# Fitting a nanobody to a ricin B lectin domain

A single arginine stands among the acidic and aromatic residues of this site on the target, a ricin B lectin domain-containing protein from Neoptera.

Target sequence: MPYFYIQNIEIELVLDLKEAEDEGEDEVLMYPYHGGPNQLWEYKDGMIYSKHNGLVLDLNVETGNVSTHEAHGGPNQKWHFDEDGTIRSDVEDLVLDISEGRIEPGTRVIGYSKHGGPNQIFRMVTVDEE

Starting nanobody: EVQLVESGGGLVQPGGSLRLSCTASGMDISSRQVGWYRQAPGNQRELAATITSKGRIYYADSVKGRFTISRDKNTVYLQMNSLKPEDTAVYYCHLVDERGIFTGVSYWGQGTQVTVSS

The predicted pose of the binder on its target:
């Protein structure tokens, strides 16, 4: 499968992996596209792999935060690109969500109950390989 | 086939101005995501400015207040004022071709060189 970036349809920022500075967790944020590997993903076996570090999108069921972790295939690492533009977790049908509907760069991405608002609607943009 | 053509680059003194233009052949870009990106030698490509399909504008912090992105018909412009040596880079036009409501493909132009000589 080709790499793609995941762009919110309303604000057109993209999912961006920011590595933790210290012992903390990596963060998944909304940021302007620049084409770096930390903004590129591939879909395999129901999981979304980062080109940057090879880890998968992971929903923390206790906090709702989305980060990256080593793949284990549990429901909190399984995602579906639904035809309505939501990206749905196997965990209680939570979807990727821009926290609090914020529009500024650096806003966190979380798992949240589906409501279909613009902060939960994304598109996949395929990038050309060089 | 979509092709993006940048123009307007050149050599300029610090404090000077340049206006870049980007046009697309074979596609109407008046309502699409378009933007300007730049890459200095040895660096990763970075955003300069972008216009979303809904007209929202984003600027890199390093260019806010000095650069202005605009669109007129099928041309996107980057007005660059108060240029600094660190603005020296190849400037690329970027376009997203929306293939479905939830899918798209991105395209890059060939680039135009901007050199701010101290």
């Amino acid at each position: 499968m080709p790499y793609f970036y995941i762009q919110n349809i309303e604000i057109e920022l993209v999912l961006d992996l920011k590595e933790a500075e210290d012992e903390g967790e990596d963060e998944v944020l909304m940021y302007p596209y620049h084409g770096g590997p930390n903004q590129l993903w591939e879909y395999k076996d129901g999981m979304i792999y980062s080109k940057h570090n090879g880890l998968v999108l992971d929903l923390n069921v206790e906090t709702g935060n989305v980060s990256t972790h080593e793949a284990h295939g549990g429901p909190n690492q399984k995602w579906h690109f639904d035809e309505d533009g939501t990206i749905r977790s196997d965990v209680e049908d939570l979807v990727l969500d821009i926290s609090e509907g914020r529009i500024e760069p650096g806003t966190r991405v979380i798992g949240y109950s589906k409501h279909g608002g613009p902060n939960q609607i994304f598109r996949m943009v395929t990038v050309d390989e060089e | 086939e979509v092709q993006l053509v940048e123009s307007g680059g050149g050599l300029v003194q610090p404090g000077g101005s340049l206006r870049l233009s980007c046009t697309a052949s074979g596609m109407d870009i008046s309502s699409r995501q378009v933007g300007w990106y730049r890459q200095a030698p040895g660096n990763q490509r970075e955003l300069a400015a972008t216009i979303t399909s809904k007209g929202r504008i984003y600027y890199a912090d390093s260019v806010k207040g000095r650069f202005t992105i605009s669109r007129d018909k099928n041309t996107v412009y980057l007005q660059m004022n108060s240029l600094k040596p660190e603005d020296t880079a190849v400037y690329y036009c970027h376009l997203v071709d929306e293939r479905g409501i939830f899918t798209g493909v991105s395209y890059w132009g060939q680039g135009t060189q901007v050199t701010v000589s101290s």

Numbering runs sequentially along each chain, without an antibody scheme. Every structure and outcome here is computed, and none is confirmed by experiment.

## Variant 1

In CDR3, binder Phe102 rests against target Glu83, Asp84, Gly85, Ile121 and Arg123. Would changing phenylalanine 102 to isoleucine make binding weaker or stronger?

Weaker, the prediction says. Isoleucine keeps a backbone hydrogen bond to target Met124 but loses Asp84, Ile121 and Arg123, probably because it covers less surface than the ring.

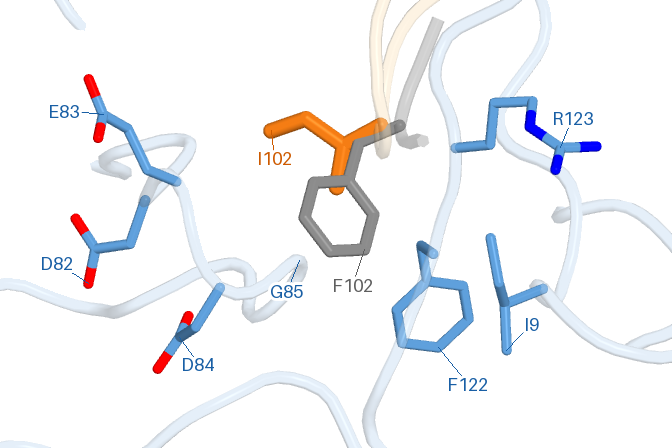
Phenylalanine 102 (gray) to isoleucine (orange), with target Glu83, Gly85 and Arg123 in blue. Dashes in these pictures mark polar contacts in a single prediction; the text goes by what most predictions agree on, which may be fewer bonds.

## Variant 2

Binder Phe102 is back in place, and Ser106 pairs backbones with target Thr126. Does changing phenylalanine 102 to isoleucine and serine 106 to glutamate weaken the interaction?

No, the modelled interaction tightens, and both substitutions carry forward. Glu106 hydrogen-bonds to target Tyr33 and lies against Val127. Since isoleucine alone hurts, the gain appears to come from glutamate's longer, polar reach.

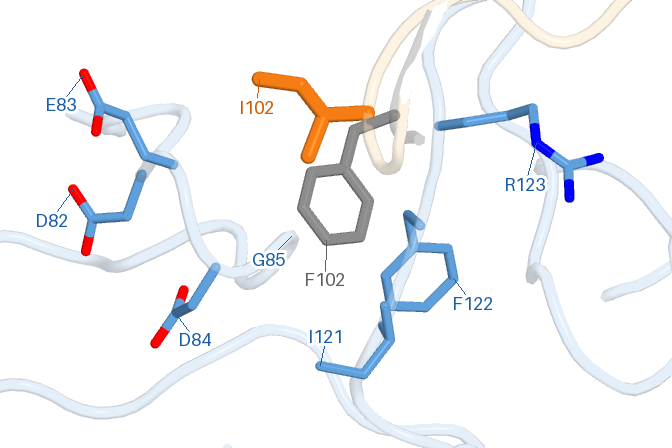
Phenylalanine 102 to isoleucine, near target Glu83 and Gly85.

## Variant 3

Binder Val96 touches target Val125. What does changing valine 96 to leucine do to affinity?

It lowers predicted affinity. Leucine still meets Val125, so the contacts leave the loss unexplained.

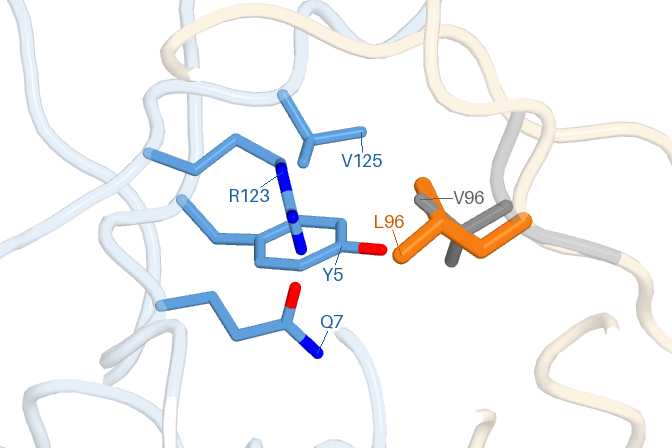
Valine 96 to leucine, near target Tyr5 and Val125.

## Variant 4

Binder Glu106 engages target Tyr33 and Val127. True or false: changing glutamate 106 to arginine costs binding.

True, and the predicted loss is large, with no reliable placement of the binder. Arginine reverses the charge and presumably cannot replace glutamate as an acceptor for the tyrosine hydroxyl.

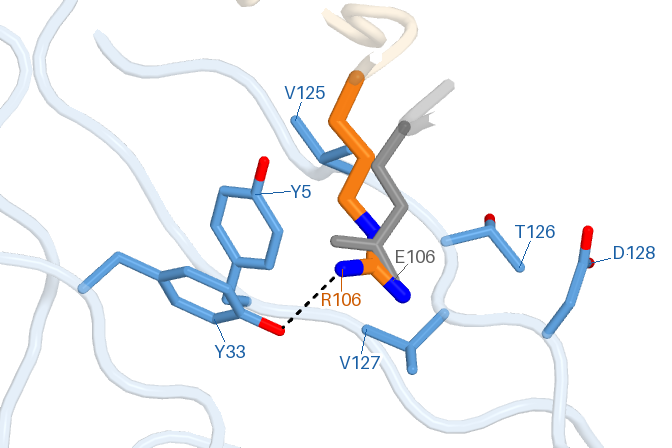
Glutamate 106 to arginine, near target Tyr33 and Val127.

## Variant 5

Binder Val96 and Glu106 cover target Val125, Val127 and Tyr33. Would changing valine 96 to alanine and glutamate 106 to glycine weaken or strengthen binding?

It is expected to weaken greatly, and the bound arrangement is uncertain. Both substitutions remove contacting atoms, but their shares of the loss cannot be separated.

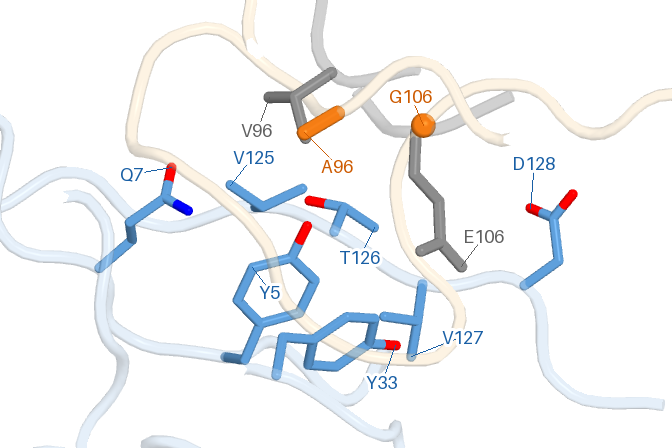
Valine 96 to alanine and glutamate 106 to glycine, overlaid on the earlier pose near target Tyr33 and Val125.

## Variant 6

In CDR1, binder Gln33 hydrogen-bonds to target Gln7 and touches Glu12. Does changing glutamine 33 to glutamate weaken the interaction?

No, the computed interaction tightens, making this the best design so far. Glu33 forms a salt bridge with target Arg123, which seems to outweigh the like charge of nearby Glu12. Binder Glu106 also gains contacts with target Tyr5 and Asp128.

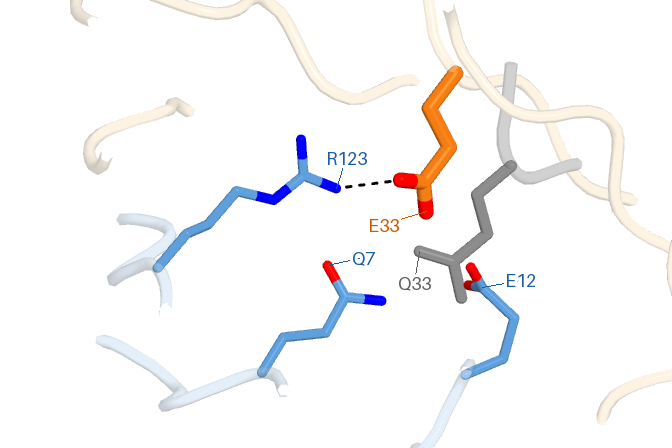
Glutamine 33 to glutamate, near target Gln7, Glu12 and Arg123.

## Variant 7

Binder Ile102 touches target Glu83 and Gly85, while Glu106 meets target Tyr5, Tyr33 and Thr126 through Asp128. What does changing isoleucine 102 to valine and glutamate 106 to tyrosine do to affinity?

Predicted affinity falls sharply, and no dependable complex emerges. Losing the carboxylate is a plausible cause, though the shorter valine may contribute.

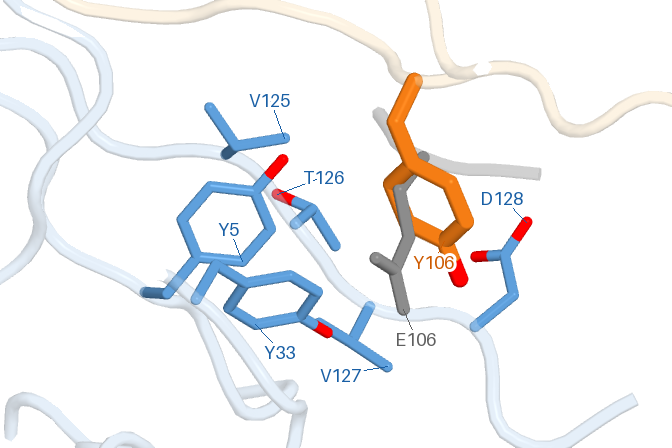
Glutamate 106 to tyrosine, near target Tyr5, Tyr33 and Asp128.

## Variant 8

Binder Glu33 pairs with target Arg123. True or false: changing glutamate 33 to alanine costs binding.

True, modelled binding drops. Alanine only grazes target Glu12 and makes no salt bridge. Relieving the repulsion from Glu12 apparently does not repay that loss.

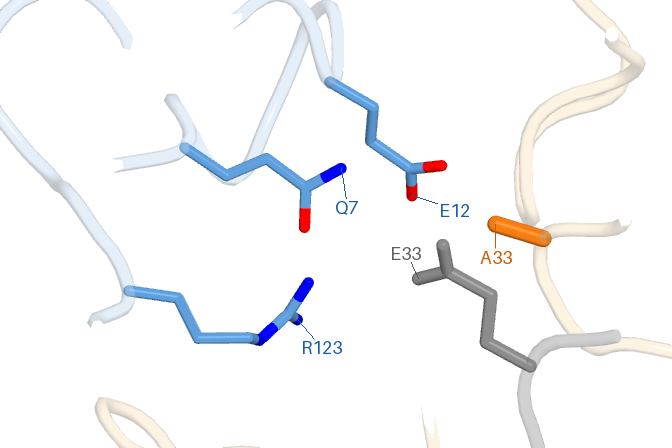
Glutamate 33 to alanine, near target Glu12 and Arg123.

## Variant 9

Binder Ile101 has no lasting contact, while Ile102 lies against target Glu83 and Gly85. Would changing isoleucine 101 to phenylalanine and isoleucine 102 to glycine make binding weaker or stronger?

Weaker, by prediction. Phe101 merely brushes target Glu83, and Gly102 keeps only its backbone bond to Met124. Lost packing may be responsible, but neither substitution is tested alone.

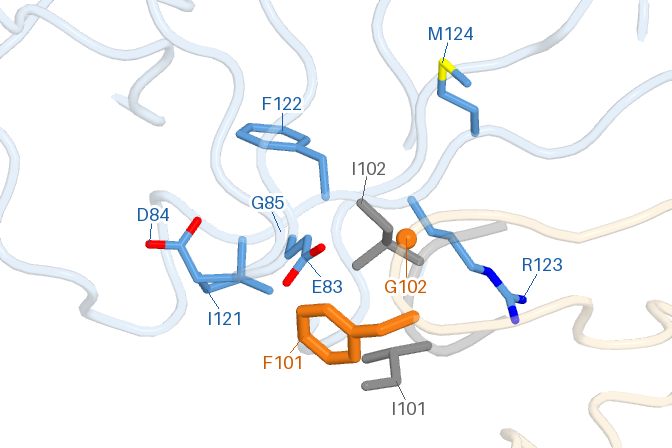
Isoleucine 101 to phenylalanine and isoleucine 102 to glycine, near target Glu83 and Met124.

## Variant 10

In CDR2, binder Tyr58 hydrogen-bonds to the backbone of target Glu10 and touches Glu12. Does changing tyrosine 58 to phenylalanine weaken the interaction?

No, the computed interaction is essentially unaffected, and tyrosine stays. The ring still meets Glu12, suggesting that the hydroxyl adds little, although a new bond from binder Glu33 to target Gln7 may compensate.

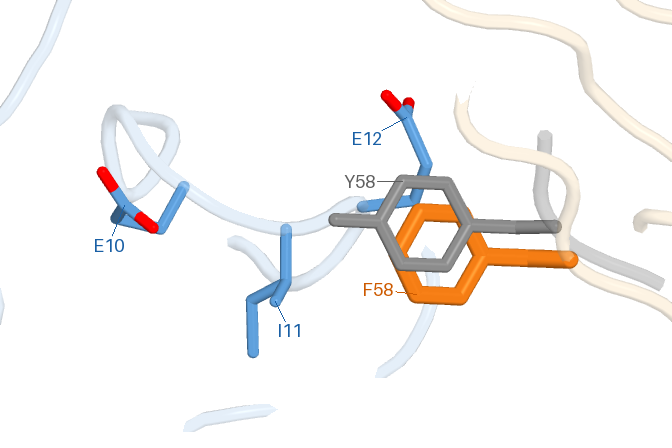
Tyrosine 58 to phenylalanine, near target Glu10 and Glu12.

## Variant 11

Binder Thr103 just reaches target Met124. What does changing threonine 103 to valine do to affinity?

Predicted affinity holds steady, and threonine stays. Valine only skims target Arg123 and Met124, probably because it is no longer than threonine.

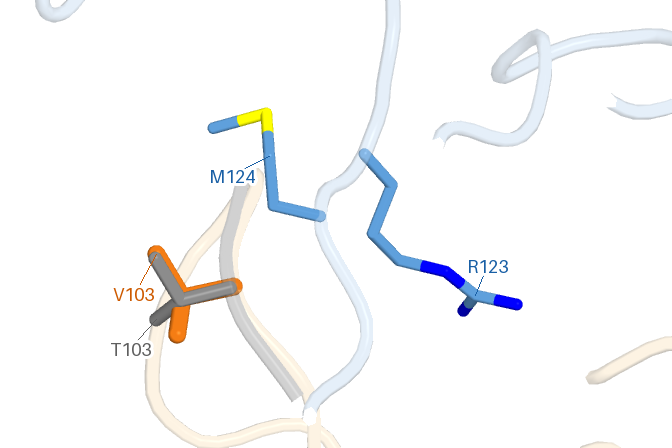
Threonine 103 to valine, near target Arg123 and Met124.

## Variant 12

Binder Tyr107 lightly touches target Asp128. True or false: changing tyrosine 107 to glutamate costs binding.

True, the expected loss is severe, and the binder finds no convincing position. The added negative charge may be repelled by the target's acidic tail of Asp128, Glu129 and Glu130.

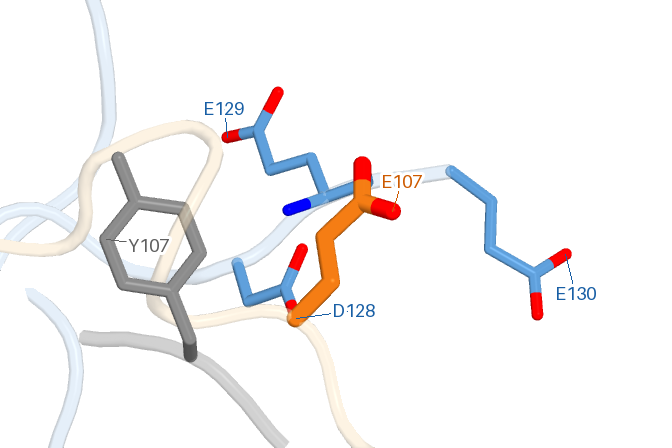
Tyrosine 107 to glutamate, overlaid on the earlier pose near target Asp128, Glu129 and Glu130.

## Variant 13

Binder Tyr107 again starts at the edge of target Asp128. Would changing tyrosine 107 to phenylalanine make binding weaker or stronger?

Probably neither; predicted binding is roughly equal, and tyrosine is retained. Phenylalanine makes no persistent target contact, so the hydroxyl seems dispensable when the ring remains.

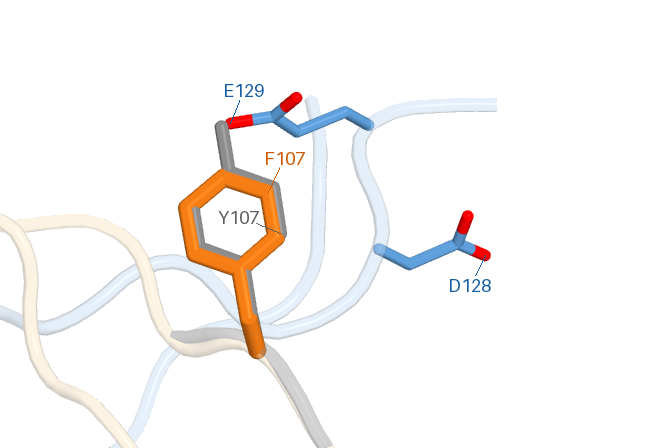
Tyrosine 107 to phenylalanine, near target Asp128 and Glu129.

## Variant 14

Binder Gly104 forms backbone hydrogen bonds with target Met124 and Thr126. Does changing glycine 104 to methionine weaken the interaction?

Yes, the modelled interaction weakens greatly, leaving no trustworthy pose. Such close backbone pairing probably leaves no room for a long side chain.

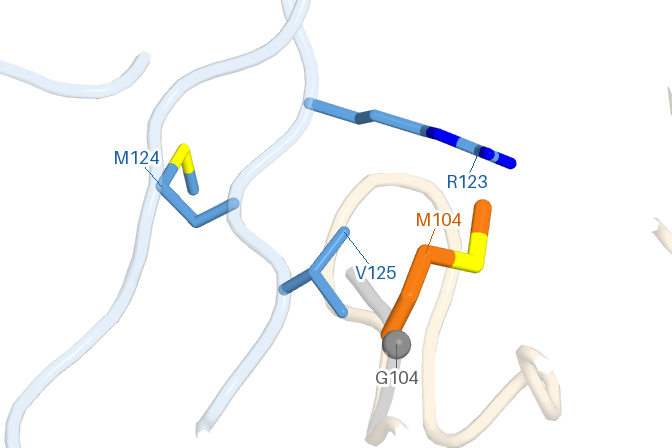
Glycine 104 to methionine, near target Arg123, Met124 and Val125.

## Variant 15

Binder Thr103 still makes only glancing contact with target Met124. What does changing threonine 103 to tryptophan do to affinity?

It raises predicted affinity, and the substitution is kept. Trp103 settles against target Phe4, Phe81 and Met124, and binder Ile102 also gains Phe81. The broad indole seems to cover a hydrophobic patch that valine cannot span.

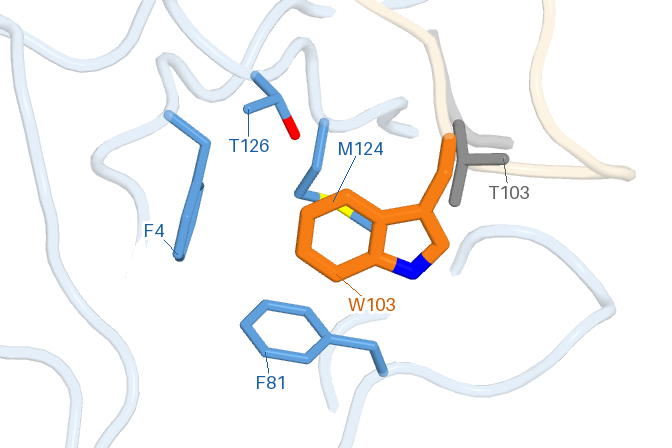
Threonine 103 to tryptophan, near target Phe4, Phe81 and Met124.

## Variant 16

Binder Glu33 pairs with target Arg123, and Glu106 engages target Tyr33 and Val127. True or false: changing glutamate 33 to glutamine and glutamate 106 to serine costs binding.

True, predicted binding falls steeply. Gln33 hydrogen-bonds to target Gln7 and Glu12 but lacks the salt bridge, and Ser106 keeps only the backbone bond to Thr126. Earlier variants suggest that both losses matter.

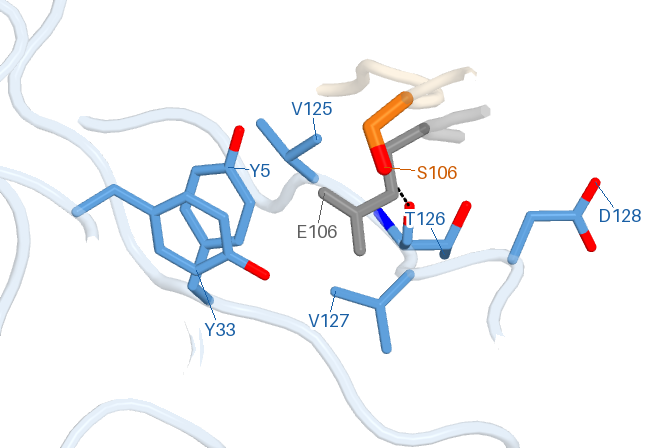
Glutamate 106 to serine, near target Tyr33, Thr126 and Val127.

## What the target wants

The best design overall is variant 15, predicted to bind far better than the start. It carries glutamine 33 to glutamate, phenylalanine 102 to isoleucine, threonine 103 to tryptophan and serine 106 to glutamate.

Final sequence: EVQLVESGGGLVQPGGSLRLSCTASGMDISSREVGWYRQAPGNQRELAATITSKGRIYYADSVKGRFTISRDKNTVYLQMNSLKPEDTAVYYCHLVDERGIIWGVEYWGQGTQVTVSS

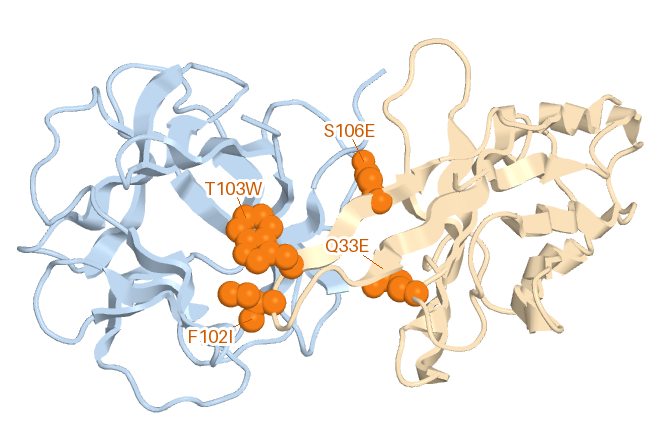
The final complex, with the target pale blue, the binder pale orange and the changed side chains as orange spheres.

The predictions favor a CDR3 that pairs its backbone with target Met124 and Thr126, keeping glycine at binder position 104. They favor a large aromatic at 103 for the target's Phe4 and Phe81 patch, glutamate at 106 for target Tyr33, and glutamate at 33 for target Arg123.

Elsewhere on the binder, valine suits position 96, and 102 appears to want hydrophobic bulk, though isoleucine shows no advantage of its own over phenylalanine. Positions 58 and 107 tolerate losing their hydroxyls. The predictions argue against leucine at 96, bulk at 104, arginine at 106 and a negative charge at 107, beside the target's acidic tail.